Engineer: The target is a DUF7674 domain-containing protein from bacteria: MIDKDEMFPPILKASPSFTPMWEEFLEEWKDENDLPLYLVLGELSRHIASLVEARKVDELKEIFLIVEHWHIEGSAYVKEAATVGLLEELQGENNAVSIEAYLLTESKRWWLKVNEFWDSGKLIRES

The starting binder is a nanobody: QLQLVESGGGLVQAGGSMRLSCAASGTSILSLAGWHRQAPGKQRELVAKILRSRTAYDDSVKGRFTISRDNTKNTVYLQMNSLKVEDTAVYYCAAGDAESLEFAYWGQGTQVTVSS

Predicted complex (target, then binder):
């Protein structure tokens, strides 16, 4: 089982270029004993979008293998964070279609479920 | 077993305001919640939903209704402003199962009656 505090160490190993954003996040929240990881998942979404534009294919493949394991082996928190914290943010990126190509079996299934959730009904999104 | 209890309904004059509350049982905090309503003779319709920080509203209530969540009280709210007679309905709180992204838990409903 992958717990909350085990989410980001593998990401930093797979994508060393994310380290400055992670360190900035830690400094901003240094006085908190429960880090607001949903905020840094938004930064990871933007970082992934930039990696796609820079064609960092191998790095992206490693990142999405890690995310796939969040969906499969994560605690309740980690599974929710993977879907609502990361995949939903990725769908908001300008190059979301290109990002989708890197998803694996479970992350693709959840990507489609998030789309279904927001496309259902006749509601007007405000945020 | 998650239970949802609505409160805050009642009678209000058109143009008035009312806040509905939906308390969730135990220590569970659900990131997916919503409000539905059913007017007499009508089908139940989704009015507002919230997933983590994002919200969506039915066009008929946009700008007048606001869904929000207070995690410290394990409660979801529907603030209803500029109420109209057509807002008269039984309002139901719903909460989702994070594993399915579907509304799985429902309250008993609270009556809202808007008089002219």

How does it sit?

Analyst: All structures and binding outcomes here are computed, not measured. Numbering is sequential along each chain, without an antibody scheme.

The nanobody lies against a largely helical surface. In CDR2, its Lys49 and Leu51 rest on target Phe117 and Trp118, while its Arg52 pairs with target Glu89. CDR1 reaches target Glu80 and Phe117, and CDR3 meets target Lys113 and Val114.

Engineer: Binder Ser31 in CDR1 hydrogen-bonds to target Glu80, and Ser53 in CDR2 grazes target Ser127. Does S31N/S53K improve binding?

Analyst: Yes, predicted binding improves, and this becomes the template for further substitutions. Asn31 keeps the hydrogen bond and also packs against Glu80, while Lys53 brushes target Glu89. Closer packing or positive charge near an acid could be responsible.

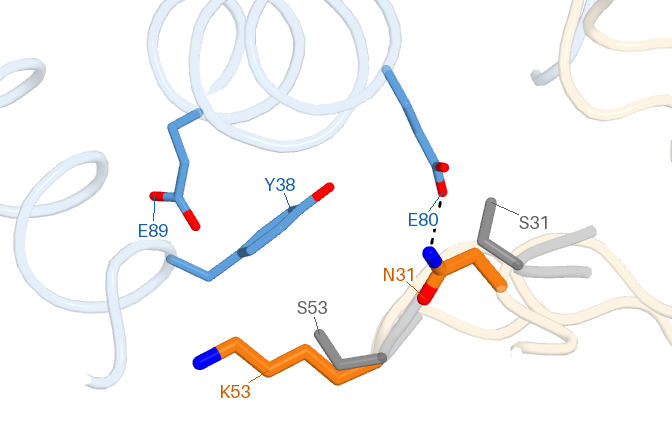
S31N/S53K near target Tyr38, Glu80 and Glu89, with old side chains gray, new ones orange and target residues blue. These views use one predicted model apiece and draw its polar contacts as dashes; the discussion ignores those that don't recur across predictions.

Engineer: Binder Lys49 hydrogen-bonds to the target's Phe117 backbone and lies against Phe117, Trp118 and Leu123. Is binding better after K49M, or not?

Analyst: It's predicted to be worse, and no reliable pose emerges. Methionine offers a similar greasy stalk without the amine, so losing the hydrogen bond is a plausible cause.

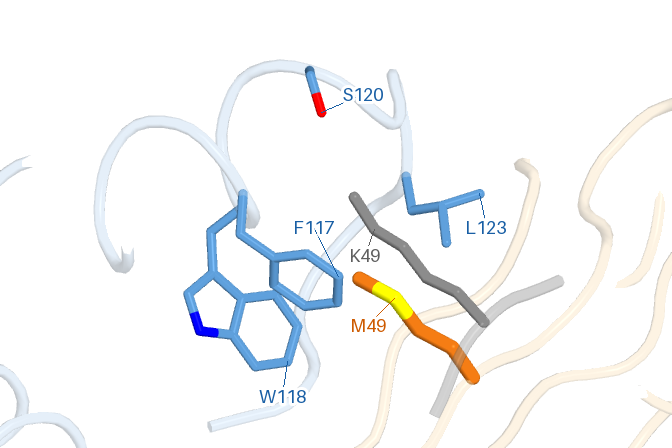
K49M with target Phe117, Trp118, Ser120 and Leu123.

Engineer: Binder Asn31 bonds to target Glu80, and Leu51 sits among target Val84, Glu88, Phe117 and Trp118. With N31Y/L51V, would the complex be more or less stable?

Analyst: Less stable, as modelled, with an uncertain pose. Tyrosine might crowd Glu80, or valine might underfill the hydrophobic patch.

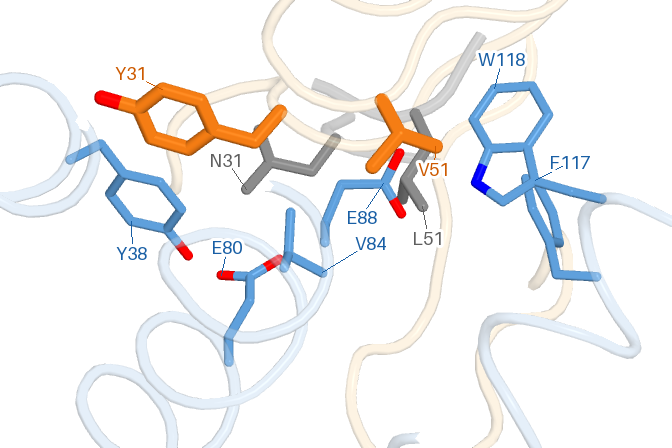
N31Y/L51V with target Glu80, Val84, Phe117 and Trp118.

Engineer: Near Leu51, binder Arg54 leans on target Glu88 and Trp118, close to the like charge of target Arg125. Is binding increased, decreased or unchanged by L51N/R54H?

Analyst: Sharply decreased in the prediction, with no dependable pose. Polar asparagine probably suits Leu51's hydrophobic surroundings poorly, though histidine may contribute.

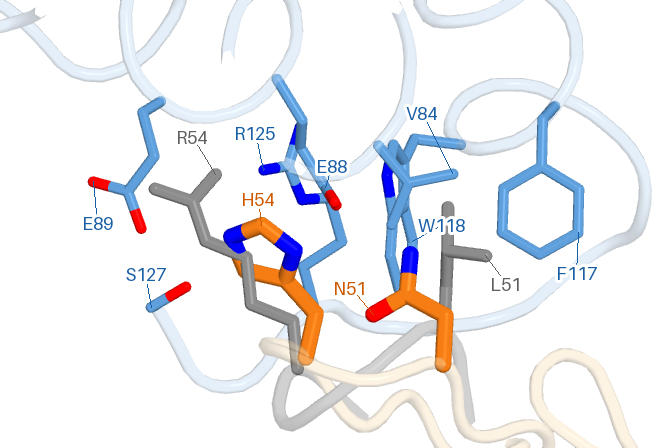
L51N/R54H laid onto the template's pose, with target Val84, Glu88, Phe117, Trp118 and Arg125.

Engineer: R54T/S100M replaces that same arginine and CDR3's Ser100, which skims target Trp110. Would binding suffer?

Analyst: Yes, it's expected to suffer. Thr54 touches target Trp118, Arg125 and Ser127 but no longer packs against Glu88, and Met100 still only skims Trp110. Arginine's reach toward Glu88 may outweigh the nearby repulsion.

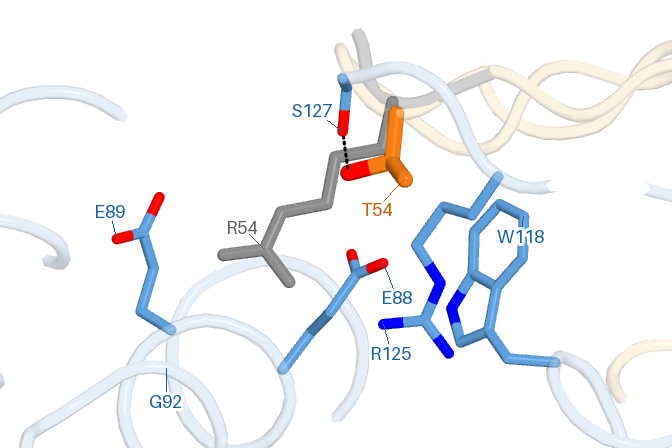
R54T with target Glu88, Trp118, Arg125 and Ser127.

Engineer: Binder Ala56 in CDR2 contacts target Trp118 and Leu123, while Leu30 in CDR1 and Asp97 in CDR3 have no lasting contact. True or false: with L30P/A56G/D97E, the variant no longer binds as well as the template.

Analyst: False; it's predicted to bind better and becomes the template. The pose shifts, Gly56 only grazes Trp118, and Pro30 and Glu97 find no steady partner. The contacts don't explain the gain; proline and glycine may alter loop shape.

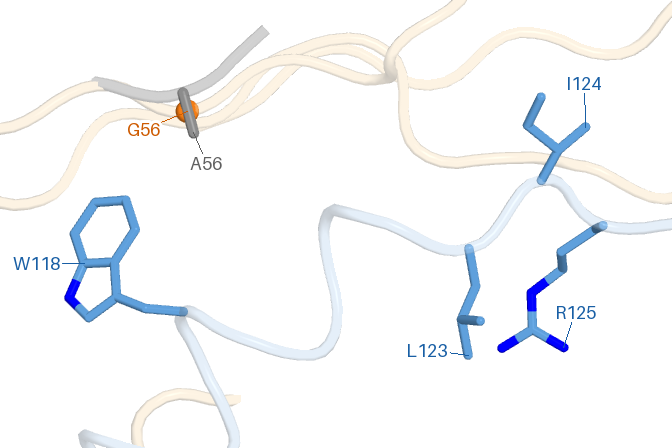
A56G with target Trp118, Leu123, Ile124 and Arg125.

Engineer: Binder Leu32 in CDR1 rests on target Phe117. Arg52 lies along target Tyr38 and Val84 and salt-bridges Glu89. Does L32Y/R52Q improve binding?

Analyst: No, computed binding is far worse, and the pose is unresolved. Tyrosine may be too bulky beside Phe117, and glutamine cannot form a salt bridge, but this pair doesn't show which change matters.

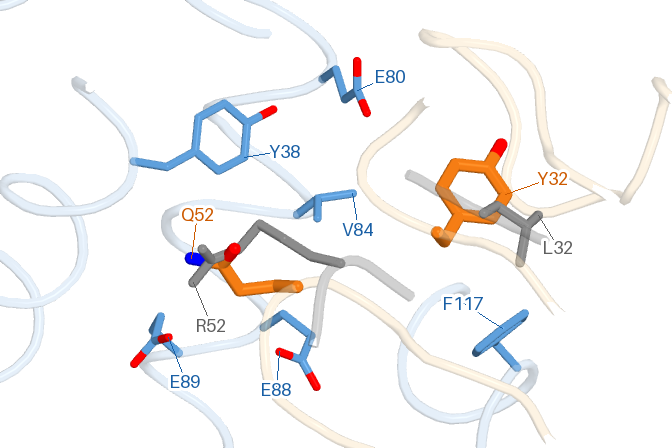
L32Y/R52Q with target Tyr38, Val84, Glu89 and Phe117.

Engineer: Binder Lys49 still holds the target's Phe117 backbone, and Ala98 in CDR3 touches target Glu80. Is binding better after K49H/A98R?

Analyst: No, it's modelled as worse. In a shifted pose, Arg98 salt-bridges Glu80 and touches target Ala76, and binder Asn31 reaches target Val84. His49 stays against Phe117 and Trp118 without the hydrogen bond, a loss that may outweigh those gains.

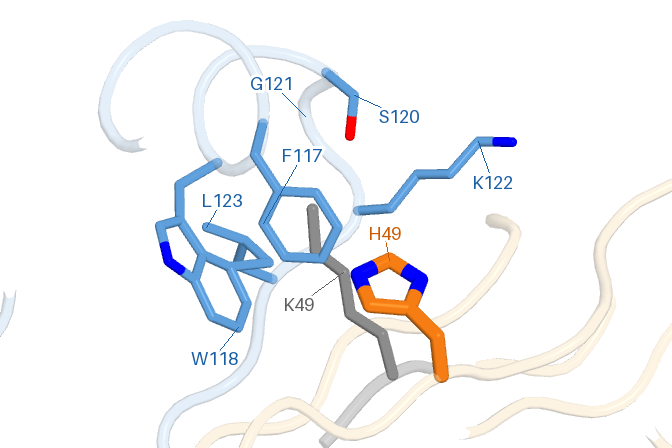
K49H with target Phe117, Trp118 and Ser120.

Engineer: D58F/A98Y changes that alanine beside Glu80, plus CDR2's Asp58, which has no steady partner. Would the complex be more or less stable?

Analyst: About equally stable by prediction, so the template stays. Phe58 remains unengaged. Tyr98 contacts target Lys79, Glu80, Thr83 and Trp110, hydrogen-bonding to Thr83 and the Lys79 backbone. As the pose shifts, binder Arg52 bonds to the target's Val84 backbone, but Asn31 loses its packing on Glu80. Gains and costs may cancel.

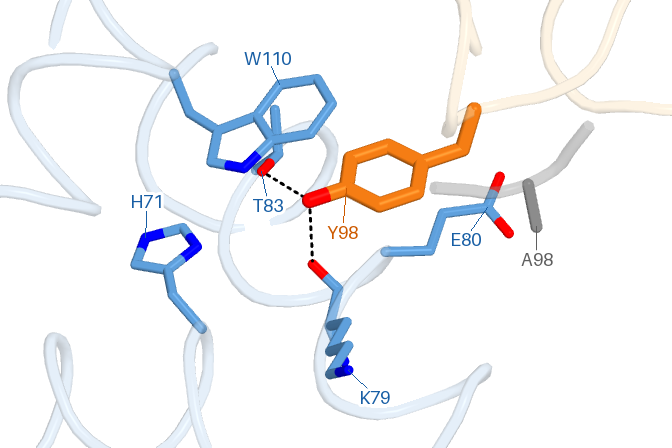
A98Y with target Lys79, Glu80, Thr83 and Trp110.

Engineer: Binder Leu101 in CDR3 lies against target Trp110, Lys113 and Val114. How would you classify K49N/L101F, which also replaces the backbone-bonding lysine?

Analyst: Predicted binding is decreased. Phe101 meets target Thr83, Trp110, Val114 and Phe117, and binder Arg54 regains target Glu88. Asn49 touches Phe117 and Trp118 but lacks the hydrogen bond, again the likely cost.

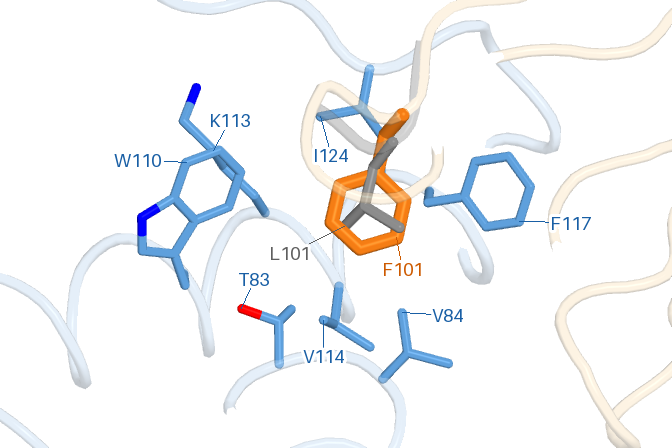
L101F with target Thr83, Trp110, Val114 and Phe117.

Engineer: Binder Ala98 packs only against target Glu80, and Glu102, also in CDR3, makes no regular contact. Would binding suffer with A98V/E102L?

Analyst: No, it's expected to improve, and both substitutions enter the template. Val98 spans target Glu80, Thr83 and Val84, while Leu102 reaches target Leu123 and Arg125. Either could help by burying more nonpolar surface.

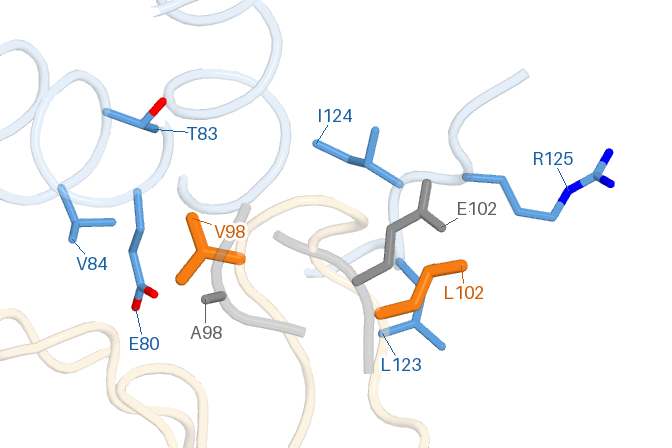
A98V/E102L with target Glu80, Thr83, Val84, Leu123 and Arg125.

Engineer: Binder Ala104 in CDR3 has no stable target contact. True or false: A104S weakens binding.

Analyst: False; computed binding improves, and this is the new template. Ser104 has no stable contact either, but binder Lys49 gains a hydrogen bond to the target's Ser120 backbone. The effect is presumably indirect, perhaps through loop conformation.

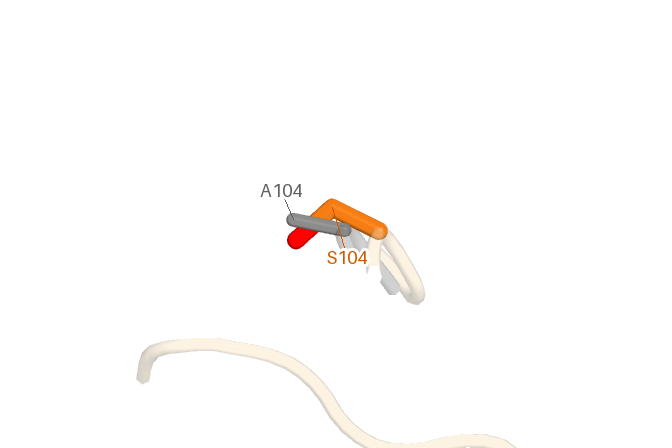
A104S, with no target residue near enough to draw.

Engineer: Binder Leu101 now contacts target Trp110, Lys113 and Phe117, while Leu102 has no steady partner in this template. Does L101W/L102T improve binding?

Analyst: No, it worsens predicted binding. Trp101 adds target Val114, and Thr102 touches target Arg125. Binder Asn31 and Phe103 pick up target Val84 and Ile124 respectively, and framework Arg44 salt-bridges target Glu126. However, binder Val98 loses target Thr83, so the larger ring may disturb CDR3's fit.

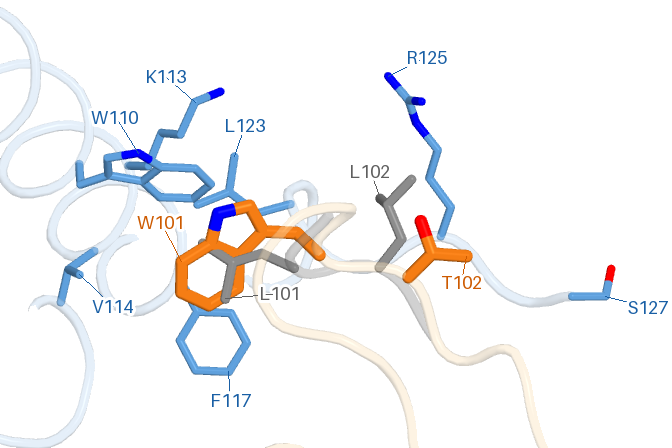
L101W/L102T with target Trp110, Lys113, Val114, Phe117 and Arg125.

Engineer: Binder Thr55 and Gly56 in CDR2 only brush target Trp118. Is binding better after T55V/G56D, or not?

Analyst: It's worse in the prediction. Val55 stays peripheral, Asp56 presses on Trp118, and binder Asn31 gains target Val84 while Lys49 loses its Ser120 bond. Shielding a carboxylate from water against an aromatic ring may be costly.

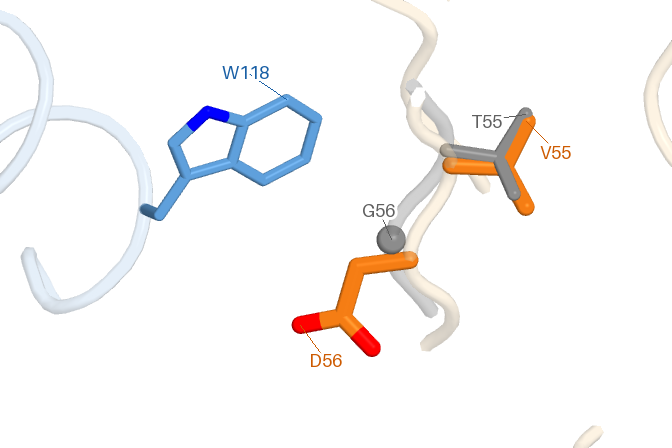
T55V/G56D with target Trp118.

Engineer: Binder Arg52 contacts target Tyr38 and Val84, bonds to the Val84 backbone and salt-bridges Glu89. Ala33 in CDR1 makes no lasting contact. Would A33M/R52G leave the complex more or less stable?

Analyst: More stable, as modelled, so both are kept. Gly52 merely grazes target Val84 and Glu88, and Met33 has no steady partner. Binder Asn31 gains Val84, while Lys49 loses the Ser120 bond. These contacts don't account for the improvement; glycine might relax the turn, or methionine might support the loops internally.

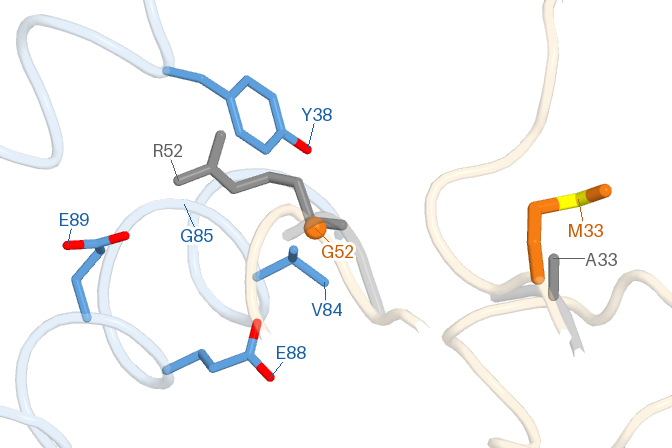
A33M/R52G with target Tyr38, Val84, Glu88 and Glu89.

Engineer: Which design is best overall?

Analyst: That variant, which carries L30P/S31N/A33M/R52G/S53K/A56G/D97E/A98V/E102L/A104S. It has a confidently modelled interface and far better predicted binding than the start: QLQLVESGGGLVQAGGSMRLSCAASGTSIPNLMGWHRQAPGKQRELVAKILGKRTGYDDSVKGRFTISRDNTKNTVYLQMNSLKVEDTAVYYCAAGEVESLLFSYWGQGTQVTVSS

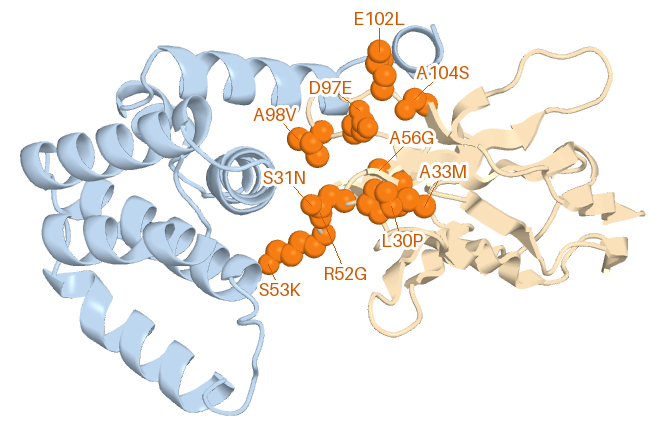
The final complex, with the target pale blue, the binder pale orange and side chains that differ from the start as orange spheres.

Engineer: What does this target want from a binder?

Analyst: The predictions favor aliphatic cover around target Phe117 and Trp118, from binder Leu32, Leu51 and Leu101, with Lys49 bonding to the Phe117 backbone. They also favor compact Val98 against target Glu80, Thr83 and Val84, with Leu102 beside target Arg125. Polar partners serve the target's acids: binder Asn31 bonds to Glu80 and Tyr38, Lys53 salt-bridges Glu89, and Arg54 lies over Glu88 and Trp118. Glycine is accommodated at binder positions 52 and 56, so Arg52's salt bridge is not essential.

The clearest thing to avoid is replacing Lys49. Aromatics at binder positions 31, 32 or 101, smaller or polar residues at 51, replacements for Arg54, and aspartate at 56 also look unfavorable, though each appears only alongside another substitution. Extra contacts alone don't ensure better predicted binding.